Mutations in a minibinder directed at a Limimaricola phasin domain-containing protein

The target was a phasin domain-containing protein from Limimaricola.

Target sequence: MTRTPRLKPATADRRPSTRAVAPRSFPTLRHEHLWAAQVRLLNETETFLAGWFERRHHMAEALGEFAAETSEAGTDTARLSQAVTRWQEGAQTRLRADLRDWLILCTNCTGHLAREAHEAESEMLDTTVELTRRARTAQHATPV

Starting binder sequence: NSLKEIFEYLAEEAKESLKKADDDPEEKPAALFDFLDMMELIYVAELKKSDDDDDEKREEIEKMFRKLFRDVLQFWFNLLANNQ

A model of the two together, with the target as the first chain:
């Protein structure tokens, strides 16, 4: 890539359309990036839901085990205490996993939104710079 | 059926609550939390009914709850996206 200024048609892999292409409107660029973000948000939502429902299956099993343990313990305070402790440890583990998955969901979704907004802004800035460059070139192309 | 209609209503209330909280920073999305609590309570209760002959019904209820939960979450993140 030794040569010619970008102003002269150059061969980057991605060649900018030289003159026939009007800049995309800012609402169109915003729509494309919102749609890309939406697809990524959907994928993150599906991952979160898979974990949430799986943990609810485990919660239902743990609740059944707790009910059985307390029924078998009767008035045995030590066995009742053990059953409560076991339930609480399982509930705490599920809560931590719920919170971790929620944090991951929010962090990833926020990152997808920020990345798409940054790319949209960068494309709008690139379009503005190109229009300014073309206006300056056209101005100098008329010496008289 | 009536369970589906009830939860579709609750999901719409949750979305309205999210929109109110988006418009007013002092407003908490109370109906969202009610929806989540009711969904967890009913879903776990349905799992515990543990009738071996009702696996298809249990799967239908899970599919319905998953769809509604997804719709509410997507609505929430769409609100966040529109605020950027």
């Amino acid at each position: 890539m030794t040569r010619t200024p970008r102003l002269k048609p150059a061969t980057a892999d991605r060649r900018p359309s030289t003159r026939a292409v009007a800049p995309r409107s800012f609402p169109t660029l915003r729509h494309e990036h919102l749609w890309a973000a939406q697809v990524r948000l959907l994928n993150e939502t599906e991952t979160f839901l898979a974990g949430w429902f799986e943990r609810r299956h485990h919660m239902a099993e743990a609740l059944g085990e707790f009910a059985a343990e307390t029924s078998e313990a009767g008035t045995d305070t030590a066995r009742l205490s053990q059953a409560v402790t076991r339930w609480q440890e399982g509930a705490q583990t599920r809560l931590r996993a719920d919170l971790r998955d929620w944090l991951i969901l929010c962090t990833n979704c926020t990152g997808h939104l920020a990345r798409e907004a940054h790319e949209a802004e960068s494309e709008m800035l690139d379009t503005t710079v190109e229009l300014t460059r073309r206006a300056r070139t056209a101005q100098h192309a008329t010496p008289v | 059926n009536s369970l589906k209609e009830i939860f579709e209503y609750l999901a719409e209330e949750a979305k309205e609550s999210l929109k109110k909280a988006d418009d007013d920073p002092e407003e908490k999305p109370a109906a969202l939390f009610d929806f989540l609590d009711m969904m967890e309570l009913i879903y776990v209760a349905e799992l515990k009914k543990s009738d071996d002959d009702d696996d298809e019904k249990r799967e239908e209820i899970e599919k319905m709850f998953r769809k509604l939960f997804r719709d509410v979450l997507q609505f929430w993140f769409n609100l966040l996206a529109n605020n950027q």

All structures and effects on binding were computed with a model, and none was measured.

The first mutant carried E to Y at position 40 and F to M at position 69, which appeared to leave predicted affinity lower. Binder E40, in helix 2, had lain against target W52 and formed a salt bridge with R56, while binder F69, in helix 3, had met target L49, W52 and F53. The mutant could not be placed reliably, so the cause was uncertain. The starting design remained the incumbent, the best so far and the parent of subsequent mutants.

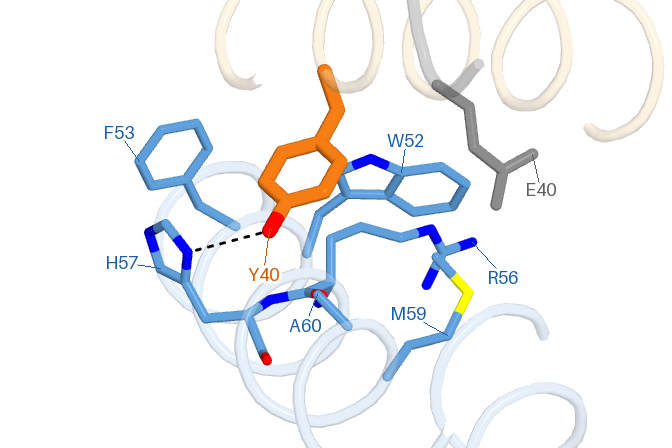
E to Y at binder position 40, with the old side chain gray, the new one orange and target residues, including W52 and R56, blue. In every panel, a dashed line is a polar contact in that particular model; the text follows the consensus of the predictions, so the two can differ.

The binder was changed by E to I at position 40 and K to M at position 48, and severe impairment of binding was predicted. No dependable pose emerged. Isoleucine could not reproduce the glutamate's pairing with target R56, although replacing binder K48, which had touched target A60, may also have mattered.

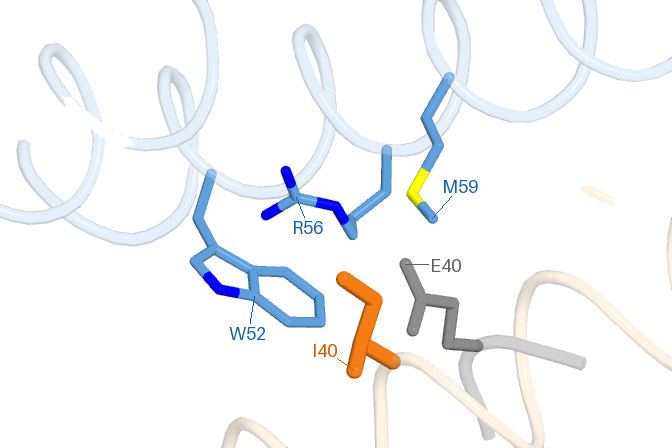
E to I at binder position 40, with target W52, R56 and M59.

Under K to E at position 48 and R to M at position 70, the interface was expected to weaken. Binder R70 had rested on target L49 and formed a salt bridge with E46. Losing that charge pair was a plausible cause, but the new contacts were unresolved.

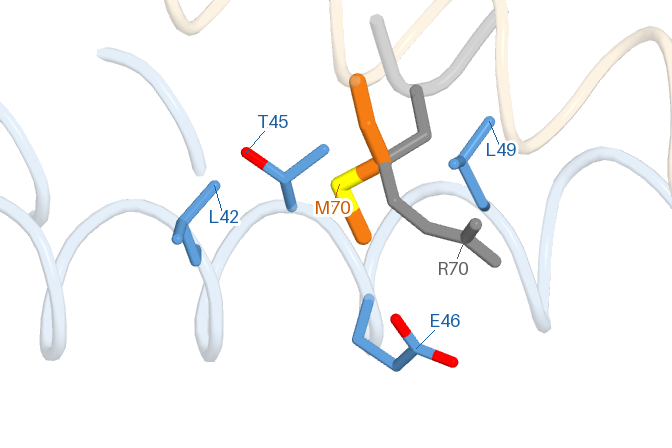
R to M at binder position 70, with target L42, T45, E46 and L49.

For Y to V at position 43 and E to H at position 62, the computed verdict was strongly unfavorable. Binder Y43 had covered target F53 and R56 and hydrogen-bonded to H57, whereas binder E62 had only grazed the target. Valine presumably lacked the tyrosine's reach, though no reliable structure confirmed this.

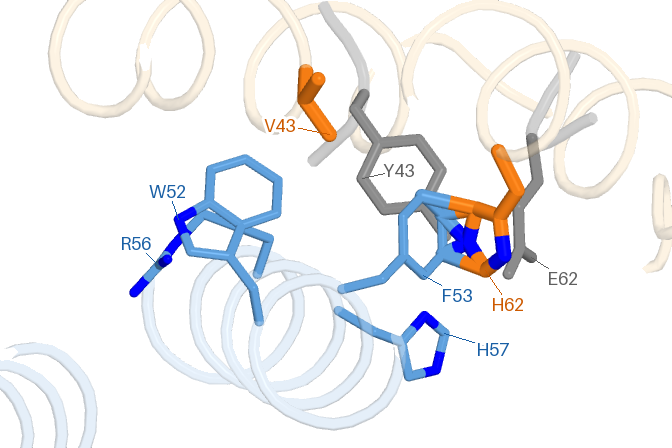
Y to V at binder position 43 and E to H at position 62, with target F53, R56 and H57.

V to W at position 44 with R to N at position 66 seemed to leave modelled affinity far lower. The binding mode was uncertain. Tryptophan may have crowded the spot where binder V44 met target R56 and A60, and asparagine could not keep the salt bridge from binder R66 to target E46.

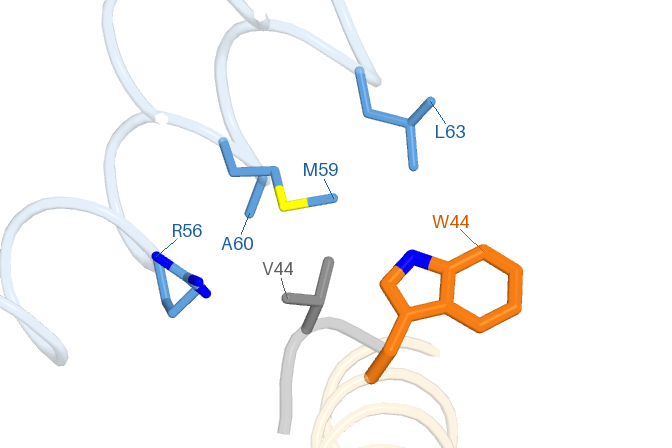
V to W at binder position 44, overlaid on the earlier pose with target R56, M59, A60 and L63.

The next mutations were A to G at position 21 and Y to L at position 43, and impaired binding was predicted. Binder A21, in helix 1, had no persistent target contact, but glycine can destabilize a helix. Leucine lacked the ring and hydroxyl that binder Y43 had offered target F53 and H57. Without a trustworthy pose, both explanations remained tentative.

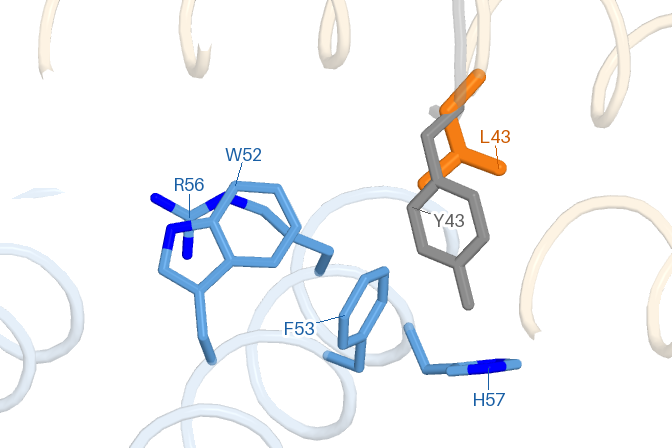
Y to L at binder position 43, overlaid on the earlier pose with target F53, R56 and H57.

With L to A at position 47 and W to F at position 76, the modelled interface became much weaker. Binder L47 had leaned on target H57 and A60, and binder W76 on target W102. The smaller replacements may have buried less surface, but their placement could not be established.

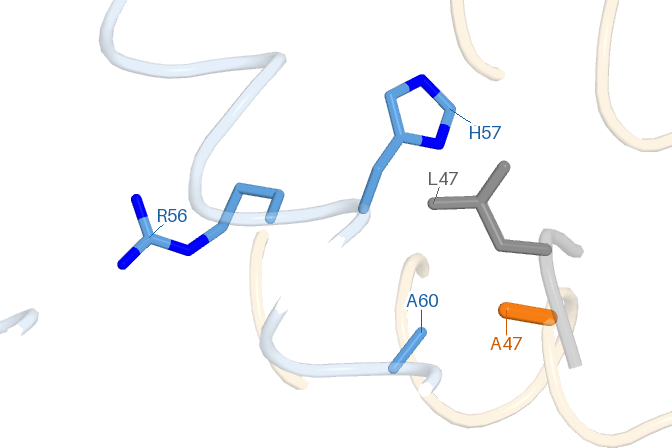
L to A at binder position 47, with target R56, H57 and A60.

For E to A at position 40 and F to W at position 69, the binding prediction was unfavorable. Alanine gave up the glutamate's reach and charge beside target R56, and tryptophan may have been too bulky for the patch of target L49, W52 and F53. The complex was too uncertain to distinguish these possibilities.

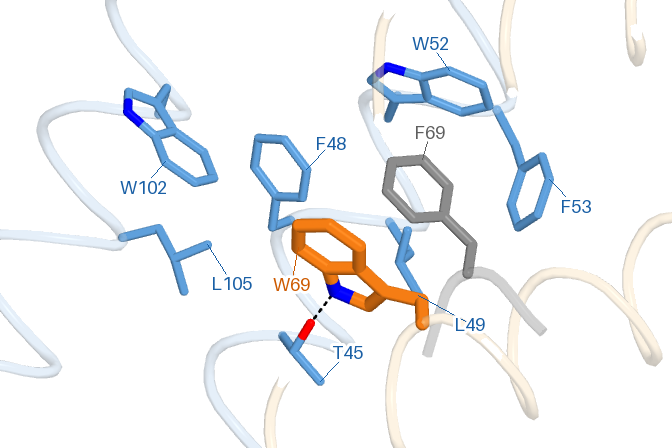
F to W at binder position 69, with target L49, W52, F53 and their neighbors.

A to L at position 45 with F to M at position 69 appeared to leave predicted affinity far higher, and this mutant became the incumbent. Binder M69 met target L49, W52 and F53, just as phenylalanine had, and binder position 45 made no lasting contact before or after. The contacts therefore did not explain the gain. Flexible methionine may have fitted the hydrophobic patch better, or leucine may have supported the fold. Because M69 also occurred in the first mutant, it did not ensure improvement.

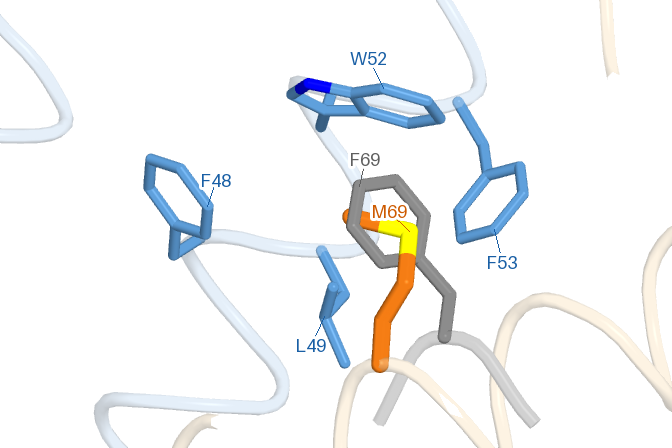
F to M at binder position 69, with target F48, L49, W52 and F53.

The binder then received L to V at position 41 and W to Y at position 76, and enhanced binding was predicted. In the incumbent, W76 no longer held a steady contact, whereas Y76 lay against target W102. Binder F77 also gained target C106, while binder position 41 stayed out of contact. The smaller ring may have seated helix 3 better, and both mutations were carried forward.

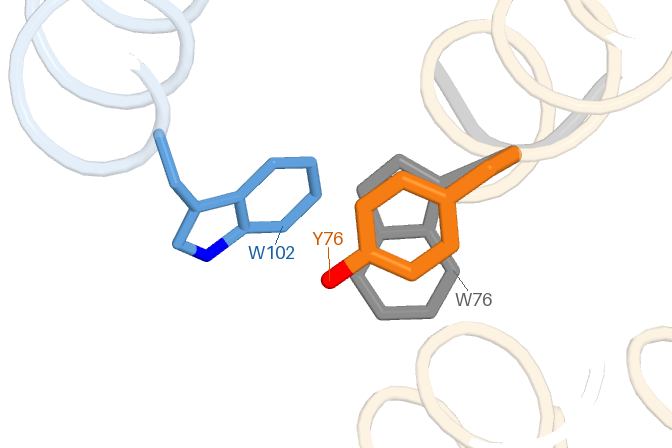
W to Y at binder position 76, with target W102.

Under V to E at position 44 and F to P at position 77, the interface was expected to weaken greatly. Binder V44 had met target R56, M59 and A60, and binder F77 had nestled among target W102, L105, C106 and C109. No reliable pose was obtained, but both mutations probably sacrificed nonpolar packing, and proline may have distorted the helix.

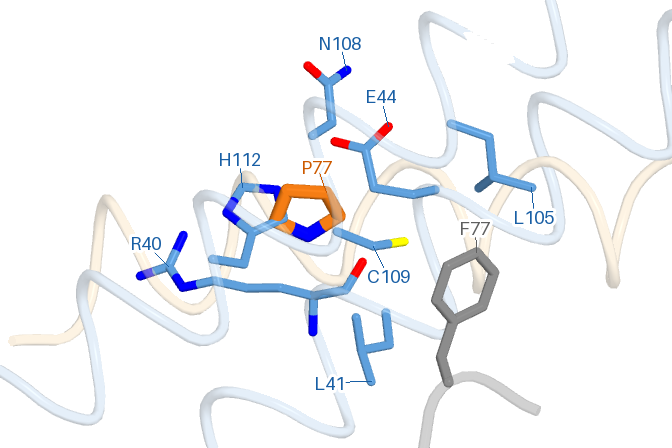
F to P at binder position 77, overlaid on the earlier pose with target L41, L105 and C109.

For E to D at position 40 and R to W at position 70, the computed verdict was strongly unfavorable. Binder D40 kept the salt bridge to target R56 but lost the packing against W52, R56 and M59, suggesting that length mattered as well as charge. Binder W70 kept target L42 and added L49, but forfeited the salt bridge to E46. Contacts from binder V44 to target M59 and binder N78 to target Q38 also disappeared.

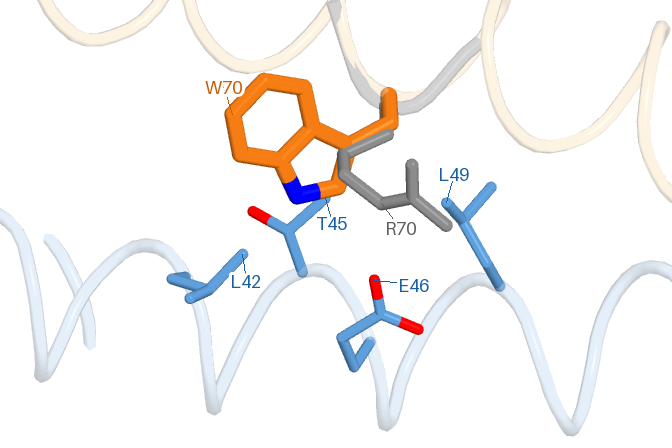
R to W at binder position 70, with target L42, T45, E46 and L49.

K to H at position 48 with N to W at position 82 seemed to leave predicted affinity about where it was, and the incumbent stood. Binder K48 had rested on target A60, whereas histidine only brushed A60, L63 and G64. Binder position 82 remained unengaged. Binder V44 lost target M59 and binder L73 lost target W102, with little net consequence.

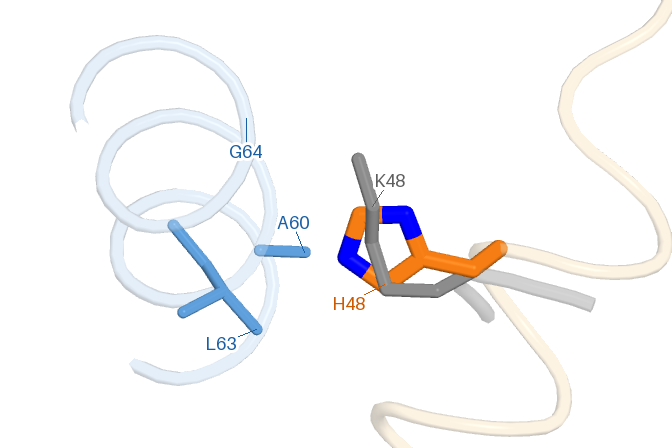
K to H at binder position 48, with target A60, L63 and G64.

The binder was altered by F to L at position 65 and R to P at position 66, and severe impairment was predicted. Both original residues had contacted target F53, and the arginine had also met target L49 and paired with E46. Loss of these interactions or disruption of helix 3 could have been responsible, although the pose was unresolved.

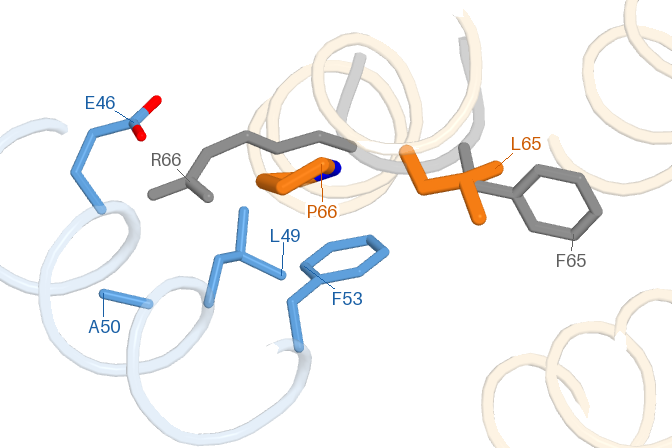
F to L at binder position 65 and R to P at position 66, overlaid on the earlier pose with target E46, L49 and F53.

With L to F at position 47 and R to Q at position 66, the modelled interface became far weaker. Whether phenylalanine kept the leucine's contacts with target H57 and A60 could not be determined. Like asparagine and proline before it, glutamine removed a positive charge facing target E46, a plausible shared liability.

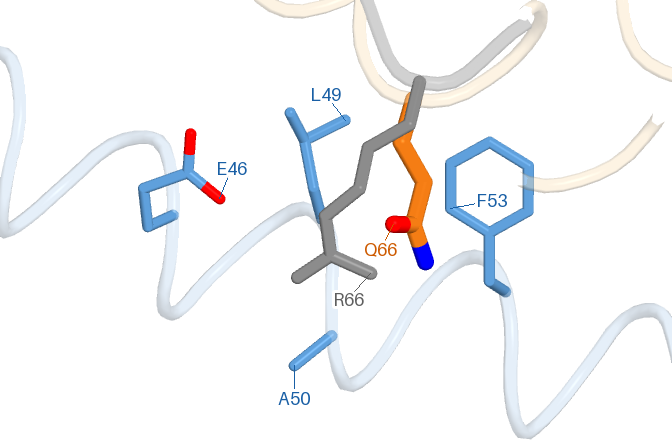
R to Q at binder position 66, overlaid on the earlier pose with target E46, L49 and F53.

For D to P at position 71 and N to Q at position 82, the computed verdict was roughly neutral, and neither was adopted. Neither position steadily touched the target before or after, which may explain why this helical proline was tolerated. Binder R70 and F77 gained target T45 and L41, respectively, while binder V44, E62 and L73 lost interactions with target M59, H57 and W102.

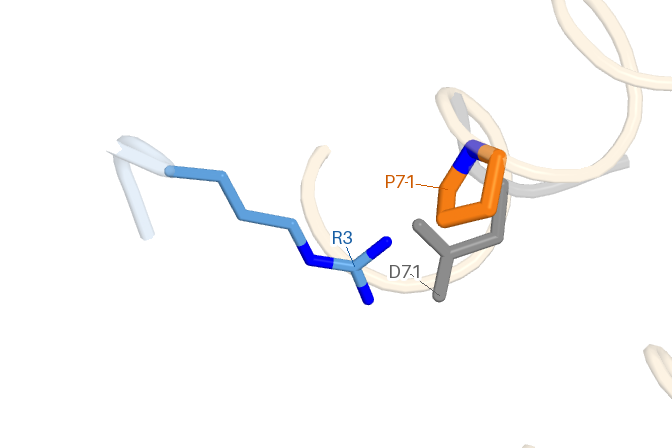
D to P at binder position 71, with target R3.

L to Y at position 47 with L to I at position 73 appeared to leave predicted affinity higher, and both were kept. Binder Y47 retained target H57 and A60, while binder I73 kept target T45 and F48 but released L49 and W102. Binder Y43 gained packing against target H57 and binder K48 against target L63, although binder E62 lost its hydrogen bond to target H57. Helix 2 may have settled more closely, but neither mutation was tested alone.

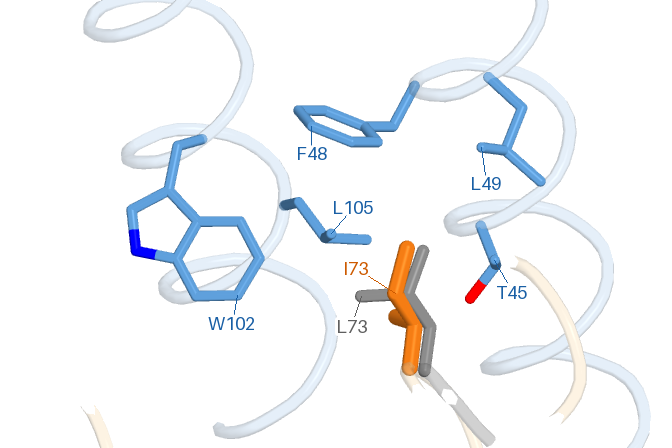
L to I at binder position 73, with target T45, F48, L49 and W102.

The binder was changed by M to E at position 38 and E to Y at position 40, and greatly impaired binding was predicted. Binder M38 had no regular target contact, so a charge there may have disturbed the fold. Binder E40 had sat near the like-charged target D98, but its salt bridge to target R56 and packing against W52 and M59 probably outweighed that repulsion. The mutant had no dependable pose.

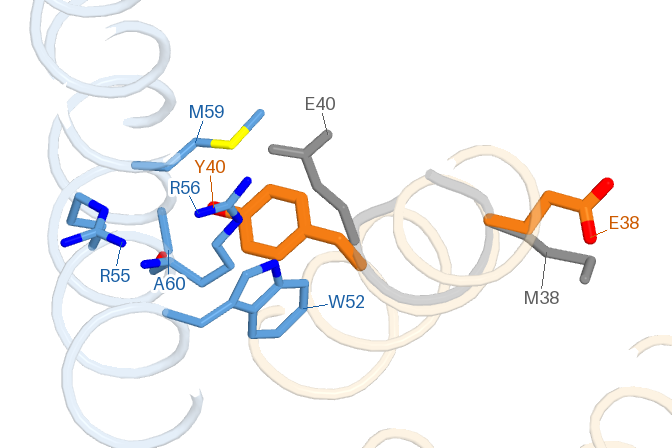
M to E at binder position 38 and E to Y at position 40, overlaid on the earlier pose with target W52, R56 and M59.

The best design, predicted to bind far better than the start, carried V41, L45, Y47, M69, I73 and Y76.

Final binder sequence: NSLKEIFEYLAEEAKESLKKADDDPEEKPAALFDFLDMMEVIYVLEYKKSDDDDDEKREEIEKMFRKLMRDVIQFYFNLLANNQ

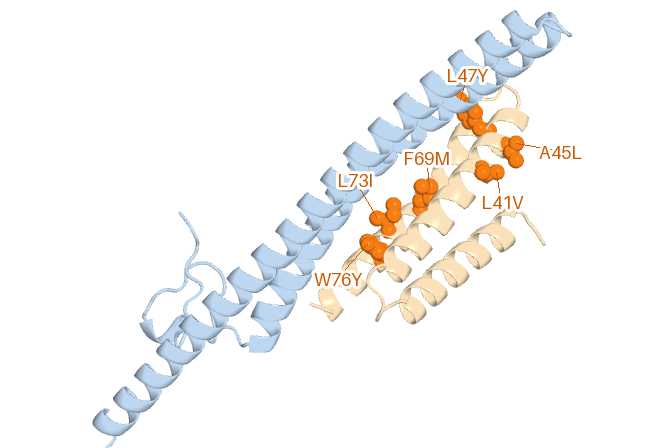
The final complex, with the target pale blue, the binder pale orange and side chains that differ from the start as orange spheres.

The predictions favored a hydrophobic face on binder helices 2 and 3. Binder F65 and M69 met target F53, with the methionine also covering L49 and W52, and aliphatic binder I73 met target T45 and F48. Binder aromatics Y76 and F77 engaged target W102, and Y43 and Y47 engaged target H57, while compact binder V44 faced target A60. Polar anchors completed the interface: binder E40 paired with target R56, binder R66 and R70 paired with target E46, and binder Q74 and N78 hydrogen-bonded to target T45 and Q38.

Because all mutations came in pairs, preferences at single positions remained inferences. The predictions favored keeping glutamate at binder position 40 and arginine at 66 and 70. They disfavored aliphatic replacements at 43, bulk or negative charge at 44, truncation at 47, and proline at the contacting positions 66 and 77.